User: The target is a quercetin dioxygenase-like cupin family protein from Actinomycetes.

Target sequence: MQKTSLTALARHELEHAQNSSSGRSAKTVFGGREHALRQTLIALREGVTMGDHESPGDATVHVLSGRIELTTADASWSGWNGDLIIVPDAIHNVRALEDSVLLLTVVKKA

Starting nanobody, numbered sequentially: QVQLVETGGGLVQPGGSLRLSCTASGFAFSKFTMTWYRQAPGKQRELVAVIDGITGDTNYTDSVRGRFTISRDNTKNMVYLQMNSLKPEDTAVYYCNVPAYNSWGQGTQVTVSS

All structures and binding outcomes here are computed predictions, not measurements.

What do the nanobody swaps p.Phe32His, p.Val50Ala and p.Gly53Glu do?

Reply: Phe32 in CDR1 rests against target Asp74 and Ala75. In CDR2, Val50 meets target Trp80 and Gly53 grazes target Ser76. The candidate scores below the starting design, which remains the parent sequence. No reliable pose emerges, and no single swap can be blamed.

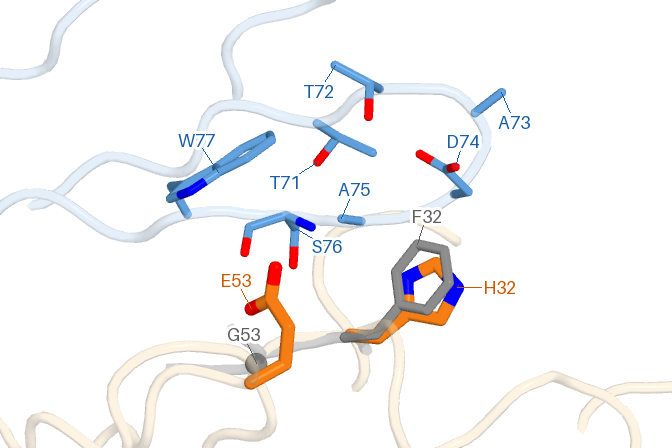
p.Phe32His and p.Gly53Glu overlaid on the parent pose near target Asp74 to Ser76, with old side chains gray, new ones orange and target residues blue. The close-ups each come from a single predicted structure, whose polar contacts are dashed; the description keeps to bonds found in a majority of the models.

User: What about p.Thr33Met with p.Thr35Trp?

Reply: In CDR1, Thr33 contacts target Glu69 and hydrogen-bonds to target Ser76, while Thr35 brushes target Leu97. The pair is predicted to diminish binding. Its placement is uncertain, though the larger side chains may crowd the interface.

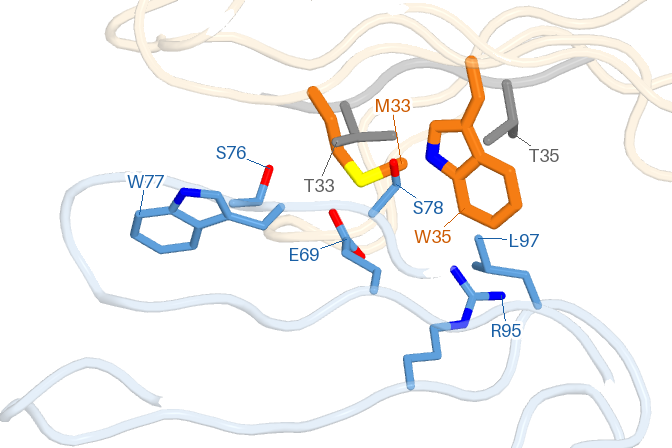
p.Thr33Met and p.Thr35Trp near target Glu69, Ser76 and Leu97.

User: And p.Lys31Ser, p.Thr35Met and p.Asn59Met?

Reply: Lys31 in CDR1 lies against target Ala75 and pairs backbones with target Ser76. Thr35 skims target Leu97, and Asn59 in CDR2 meets target Trp80. This is a predicted loss, with no dependable structure to explain it.

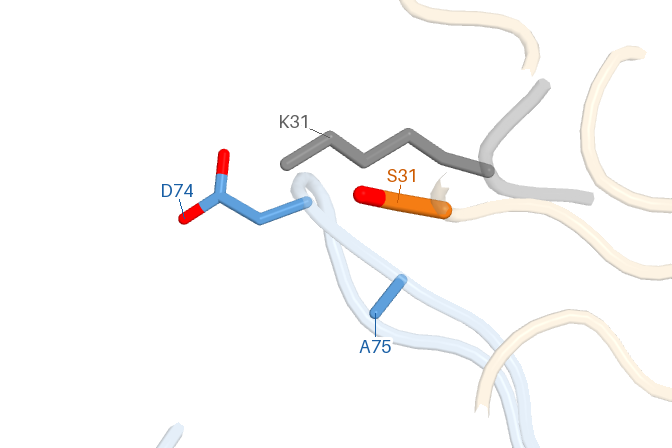
p.Lys31Ser beside target Asp74 and Ala75.

User: How does p.Asp52Phe with p.Tyr101Leu fare?

Reply: Asp52 in CDR2 touches target Trp77 and hydrogen-bonds to the backbone and side chain of target Ser78. Tyr101 in CDR3 has no steady partner. The candidate is less likely to bind, by the model. Its contacts are unresolved, but phenylalanine cannot make those hydrogen bonds, which may contribute.

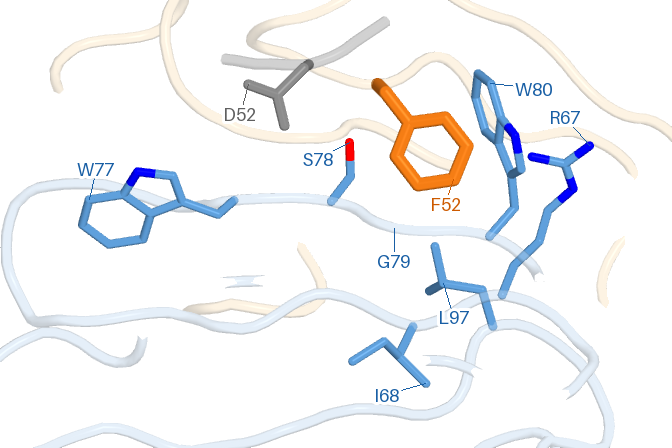
p.Asp52Phe near target Trp77, Ser78 and Trp80.

User: What about p.Phe32His, p.Thr55Ser and p.Asn102Trp?

Reply: Phe32 contacts target Asp74 and Ala75, Thr55 in CDR2 makes no lasting contact, and Asn102 in CDR3 meets target Arg95. This candidate scores above the parent sequence and replaces it. His32 only grazes target Ser76 and Ser55 stays free, but Trp102 spans target Glu46, Gly47 and Arg95. Its broad ring plausibly buries more surface, although no swap is isolated.

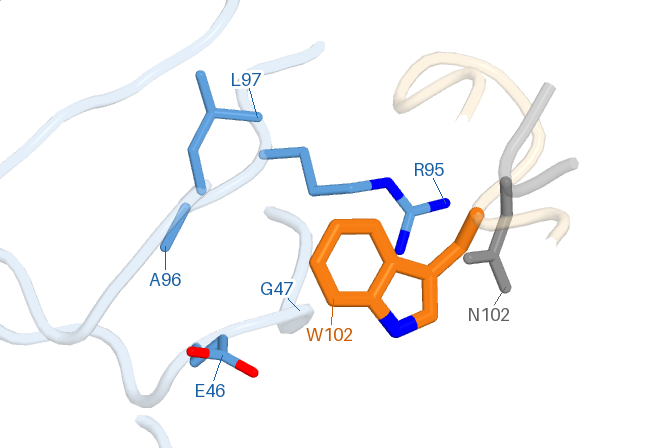
p.Asn102Trp beside target Glu46, Gly47 and Arg95.

User: What does p.Ala100Leu do?

Reply: Ala100 in CDR3 hydrogen-bonds through its backbone to target Glu69. The swap is predicted to boost binding and is carried forward. Leu100 leans on target Thr71, suggesting that the longer nonpolar chain covers surface alanine hardly reaches.

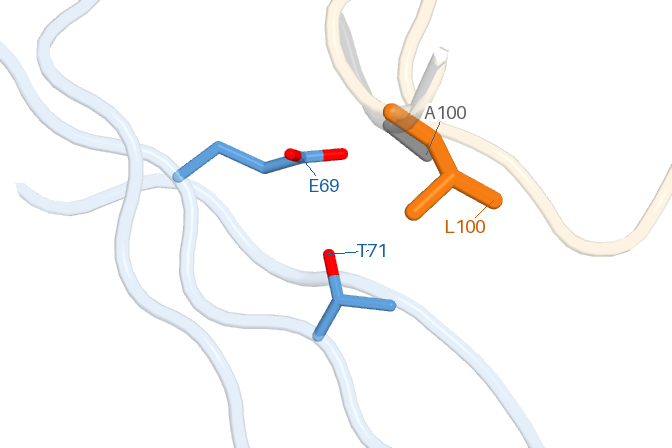
p.Ala100Leu with target Glu69 and Thr71.

User: And p.Pro99Lys?

Reply: Pro99 in CDR3 sits against target Glu69 and Leu97, with a backbone hydrogen bond to target Arg95. The result is a large predicted loss. No trustworthy pose remains, but proline's compact, rigid ring may be what shapes this loop.

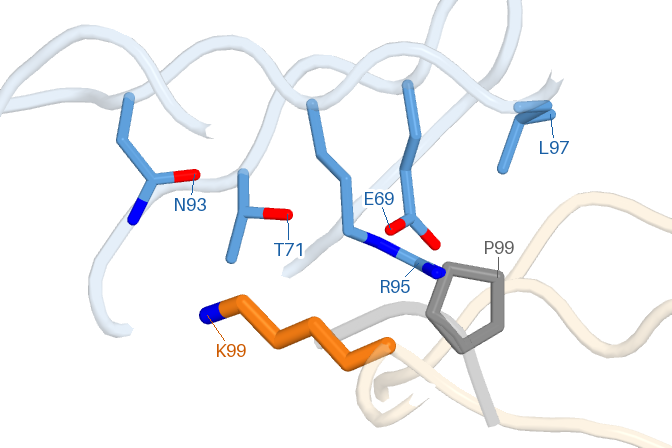
p.Pro99Lys near target Glu69, Arg95 and Leu97.

User: How about p.Asp57Glu?

Reply: Asp57 in CDR2 has no stable contact with the target. The candidate scores about level with the parent sequence, which stays. Glu57 also finds no partner, consistent with a peripheral position, although binder Thr33 loses its contact with target Glu69.

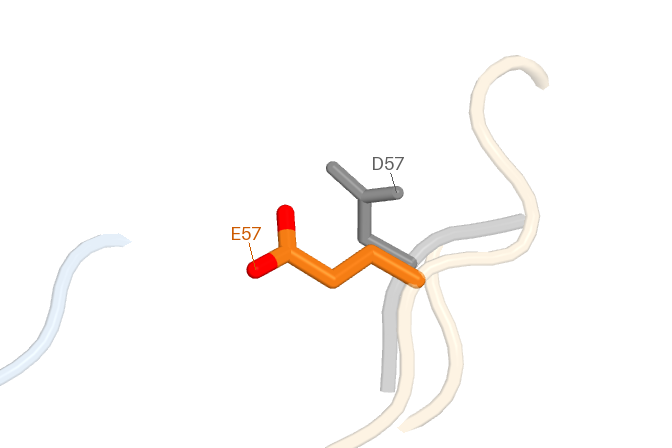
p.Asp57Glu, with no target residue near enough to draw.

User: What happens with p.Asn59Leu?

Reply: Asn59 lies against target Trp80. The swap makes the nanobody less likely to bind, by the model. Leu59 still touches that ring, while binder Leu47 and Val50 leave it and Val50 meets target Leu97. These shifts do not clearly explain the loss.

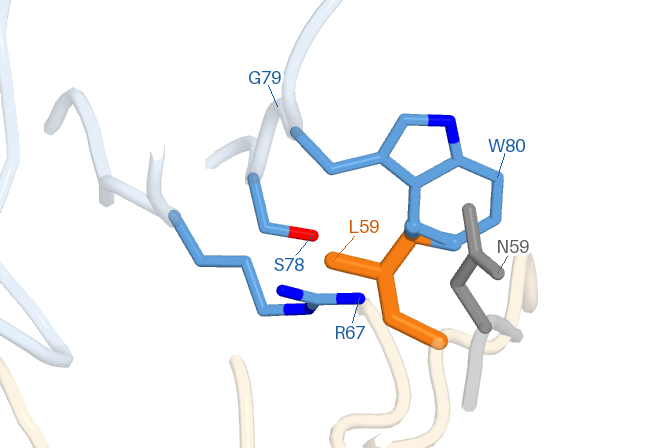
p.Asn59Leu near target Arg67 and Trp80.

User: And p.Pro99Arg with p.Leu100Glu?

Reply: Pro99 engages target Glu69, Arg95 and Leu97, and Leu100 covers target Thr71. This candidate scores far below the parent sequence and cannot be placed reliably. Losing proline's rigidity or putting a negative charge near target Glu69 could each hurt.

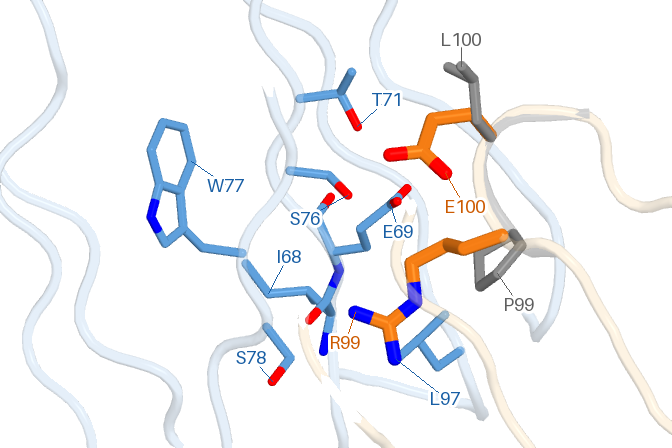
p.Pro99Arg and p.Leu100Glu overlaid on the parent pose near target Glu69, Thr71 and Leu97.

User: What about p.His32Phe with p.Trp102Asn?

Reply: His32 brushes target Ser76, while Trp102 now spreads over target Glu46, Gly47, Arg95 and Leu97. Restoring both starting residues is predicted to diminish binding sharply. The new contacts are unknown, but at least one of His32 and Trp102 appears important, since retaining Ser55 and Leu100 is not enough.

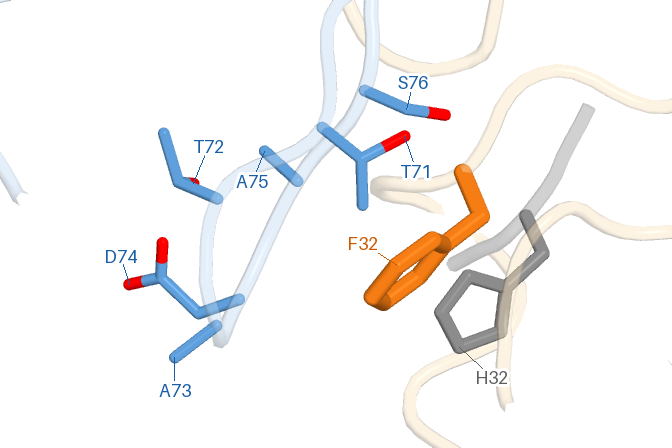
p.His32Phe near target Asp74, Ala75 and Ser76.

User: How do p.Gly53Tyr, p.Pro99Tyr and p.Leu100Tyr fare?

Reply: Gly53 skims target Ser76, Pro99 meets target Glu69, Arg95 and Leu97, and Leu100 touches target Thr71. Together the swaps bring a large predicted loss, with no convincing pose. Three aromatic rings may be too bulky, and proline is again missing.

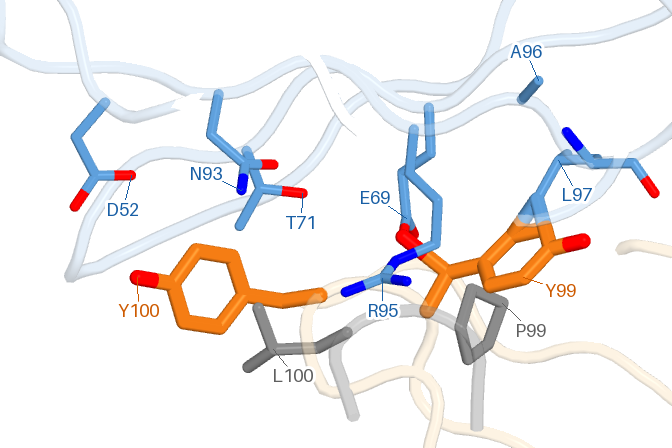
p.Pro99Tyr and p.Leu100Tyr near target Glu69, Thr71 and Arg95.

User: And p.Ile54Val with p.Trp102Asn?

Reply: Ile54 in CDR2 touches target Ala75, and Trp102 covers the patch around target Arg95. The candidate is far less likely to bind, by the model, and its geometry is unclear. Both candidates that remove Trp102 fall steeply, which points to that ring, though neither changes it alone.

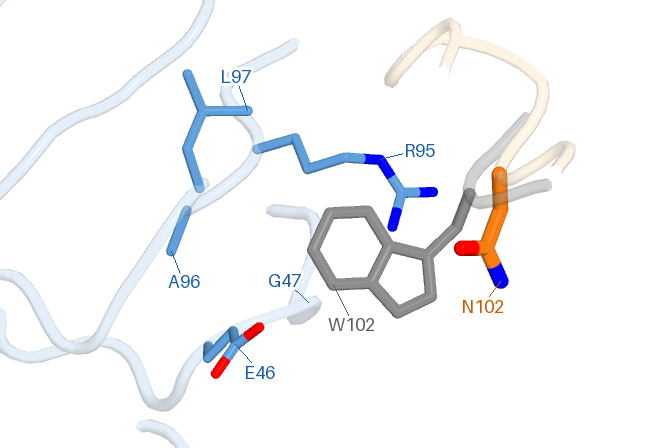
p.Trp102Asn beside target Glu46, Gly47 and Arg95.

User: What does p.Thr33Ser do?

Reply: Thr33 rests on target Glu69 and hydrogen-bonds to target Ser76 through both backbone and side chain. Predicted binding is essentially unchanged, so the parent sequence stays. Ser33 keeps both bonds and adds one to target Glu69. Binder Asp52, however, now lies near that like charge and packs less against target Ser78, possibly cancelling any benefit.

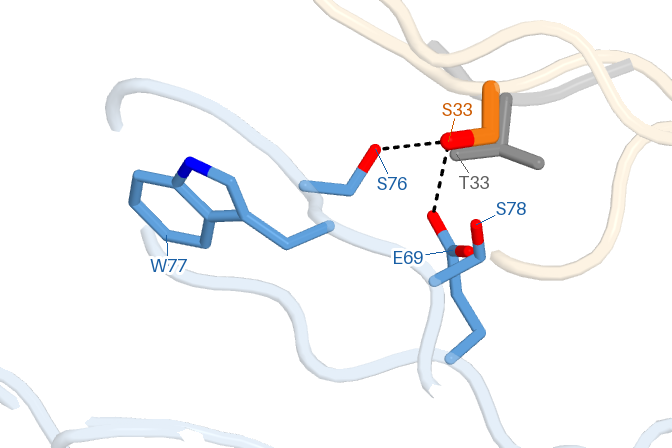
p.Thr33Ser with target Glu69 and Ser76 to Ser78.

User: What about p.Thr33Val with p.Asp57Glu?

Reply: Thr33 engages target Glu69 and Ser76 as before, and Asp57 lacks a steady partner. This is a large predicted gain, and both swaps enter the parent sequence. Val33 keeps the backbone bond and nestles against target Glu69, Ser76, Trp77 and Ser78, while Glu57 just reaches target Trp80.

Nearby, binder His32 gains a hydrogen bond to target Ser76, and Ile54 shifts from target Ala75 to Trp77. Binder Leu47 and Val50 leave target Trp80, with Val50 meeting target Leu97. Since p.Asp57Glu alone is neutral, valine probably drives the gain: a methyl replacing threonine's hydroxyl may fit this strand's surface better.

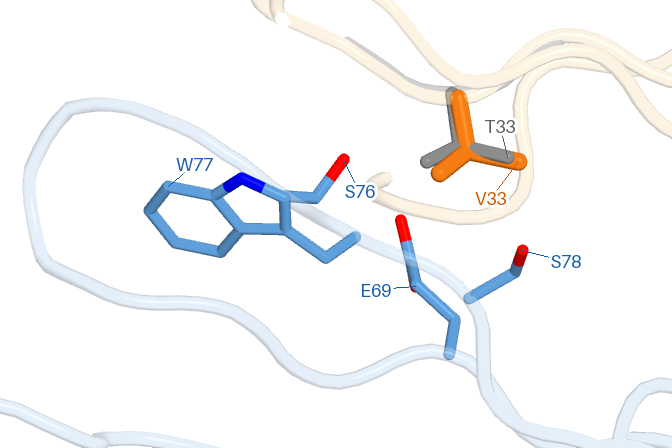
p.Thr33Val with target Glu69 and Ser76 to Ser78.

User: And p.Val33Thr with p.Leu100Ala?

Reply: Val33 covers target Glu69 and Ser76 to Ser78. Leu100 touches target Thr71, and its backbone bonds to target Glu69. The candidate scores far below the parent sequence. Thr33 regains its side-chain bond to target Ser76 but packs less widely, and binder His32 loses its bond to that serine. Ala100 only skims target Glu69, Thr71 and Arg95. Reduced nonpolar packing at either or both sites is the likely cause.

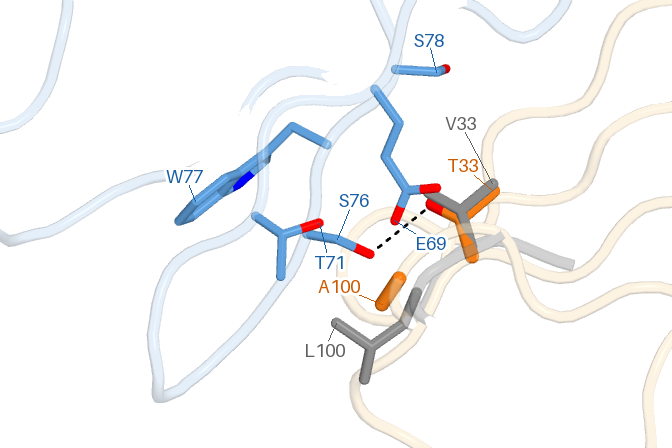
p.Val33Thr and p.Leu100Ala near target Glu69, Thr71 and Ser76.

User: Which design is best overall?

Reply: The one carrying p.Phe32His, p.Thr33Val, p.Thr55Ser, p.Asp57Glu, p.Ala100Leu and p.Asn102Trp. It is far more likely to bind than the start, by the model, and its interface is confidently predicted.

Its sequence: QVQLVETGGGLVQPGGSLRLSCTASGFAFSKHVMTWYRQAPGKQRELVAVIDGISGETNYTDSVRGRFTISRDNTKNMVYLQMNSLKPEDTAVYYCNVPLYWSWGQGTQVTVSS

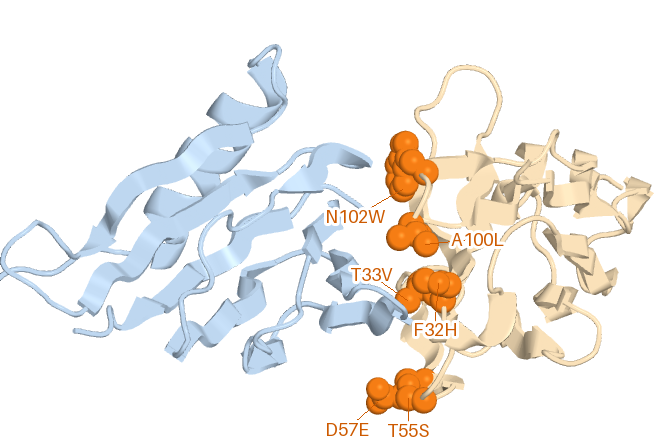
The final complex, with the target pale blue, the binder pale orange and changed side chains as orange spheres.

User: What does this target want from a binder?

Reply: The predictions favor hydrogen bonds and snug packing along the target strand from Ala75 to Ser78. On the binder, that means the backbone of Lys31, a hydrogen-bonding His32, a small nonpolar Val33, a polar Asp52 and a hydrophobic Ile54. Binder Asn59 is preferred over leucine beside target Trp80.

In CDR3, they favor rigid Pro99 against target Glu69 and Leu97, aliphatic Leu100 on target Thr71, and broad, aromatic Trp102 over target Glu46, Gly47 and Arg95. In the framework, Tyr37 hydrogen-bonds to the backbone of target Leu97, and Arg45 forms a salt bridge with target Glu46. Binder positions 55 and 57 appear peripheral.

The predictions disfavor replacing Pro99 and shrinking Leu100. With less certainty, because the swaps come in combinations, they also disfavor removing Trp102 or adding bulk at binder positions 33, 35, 52 and 53.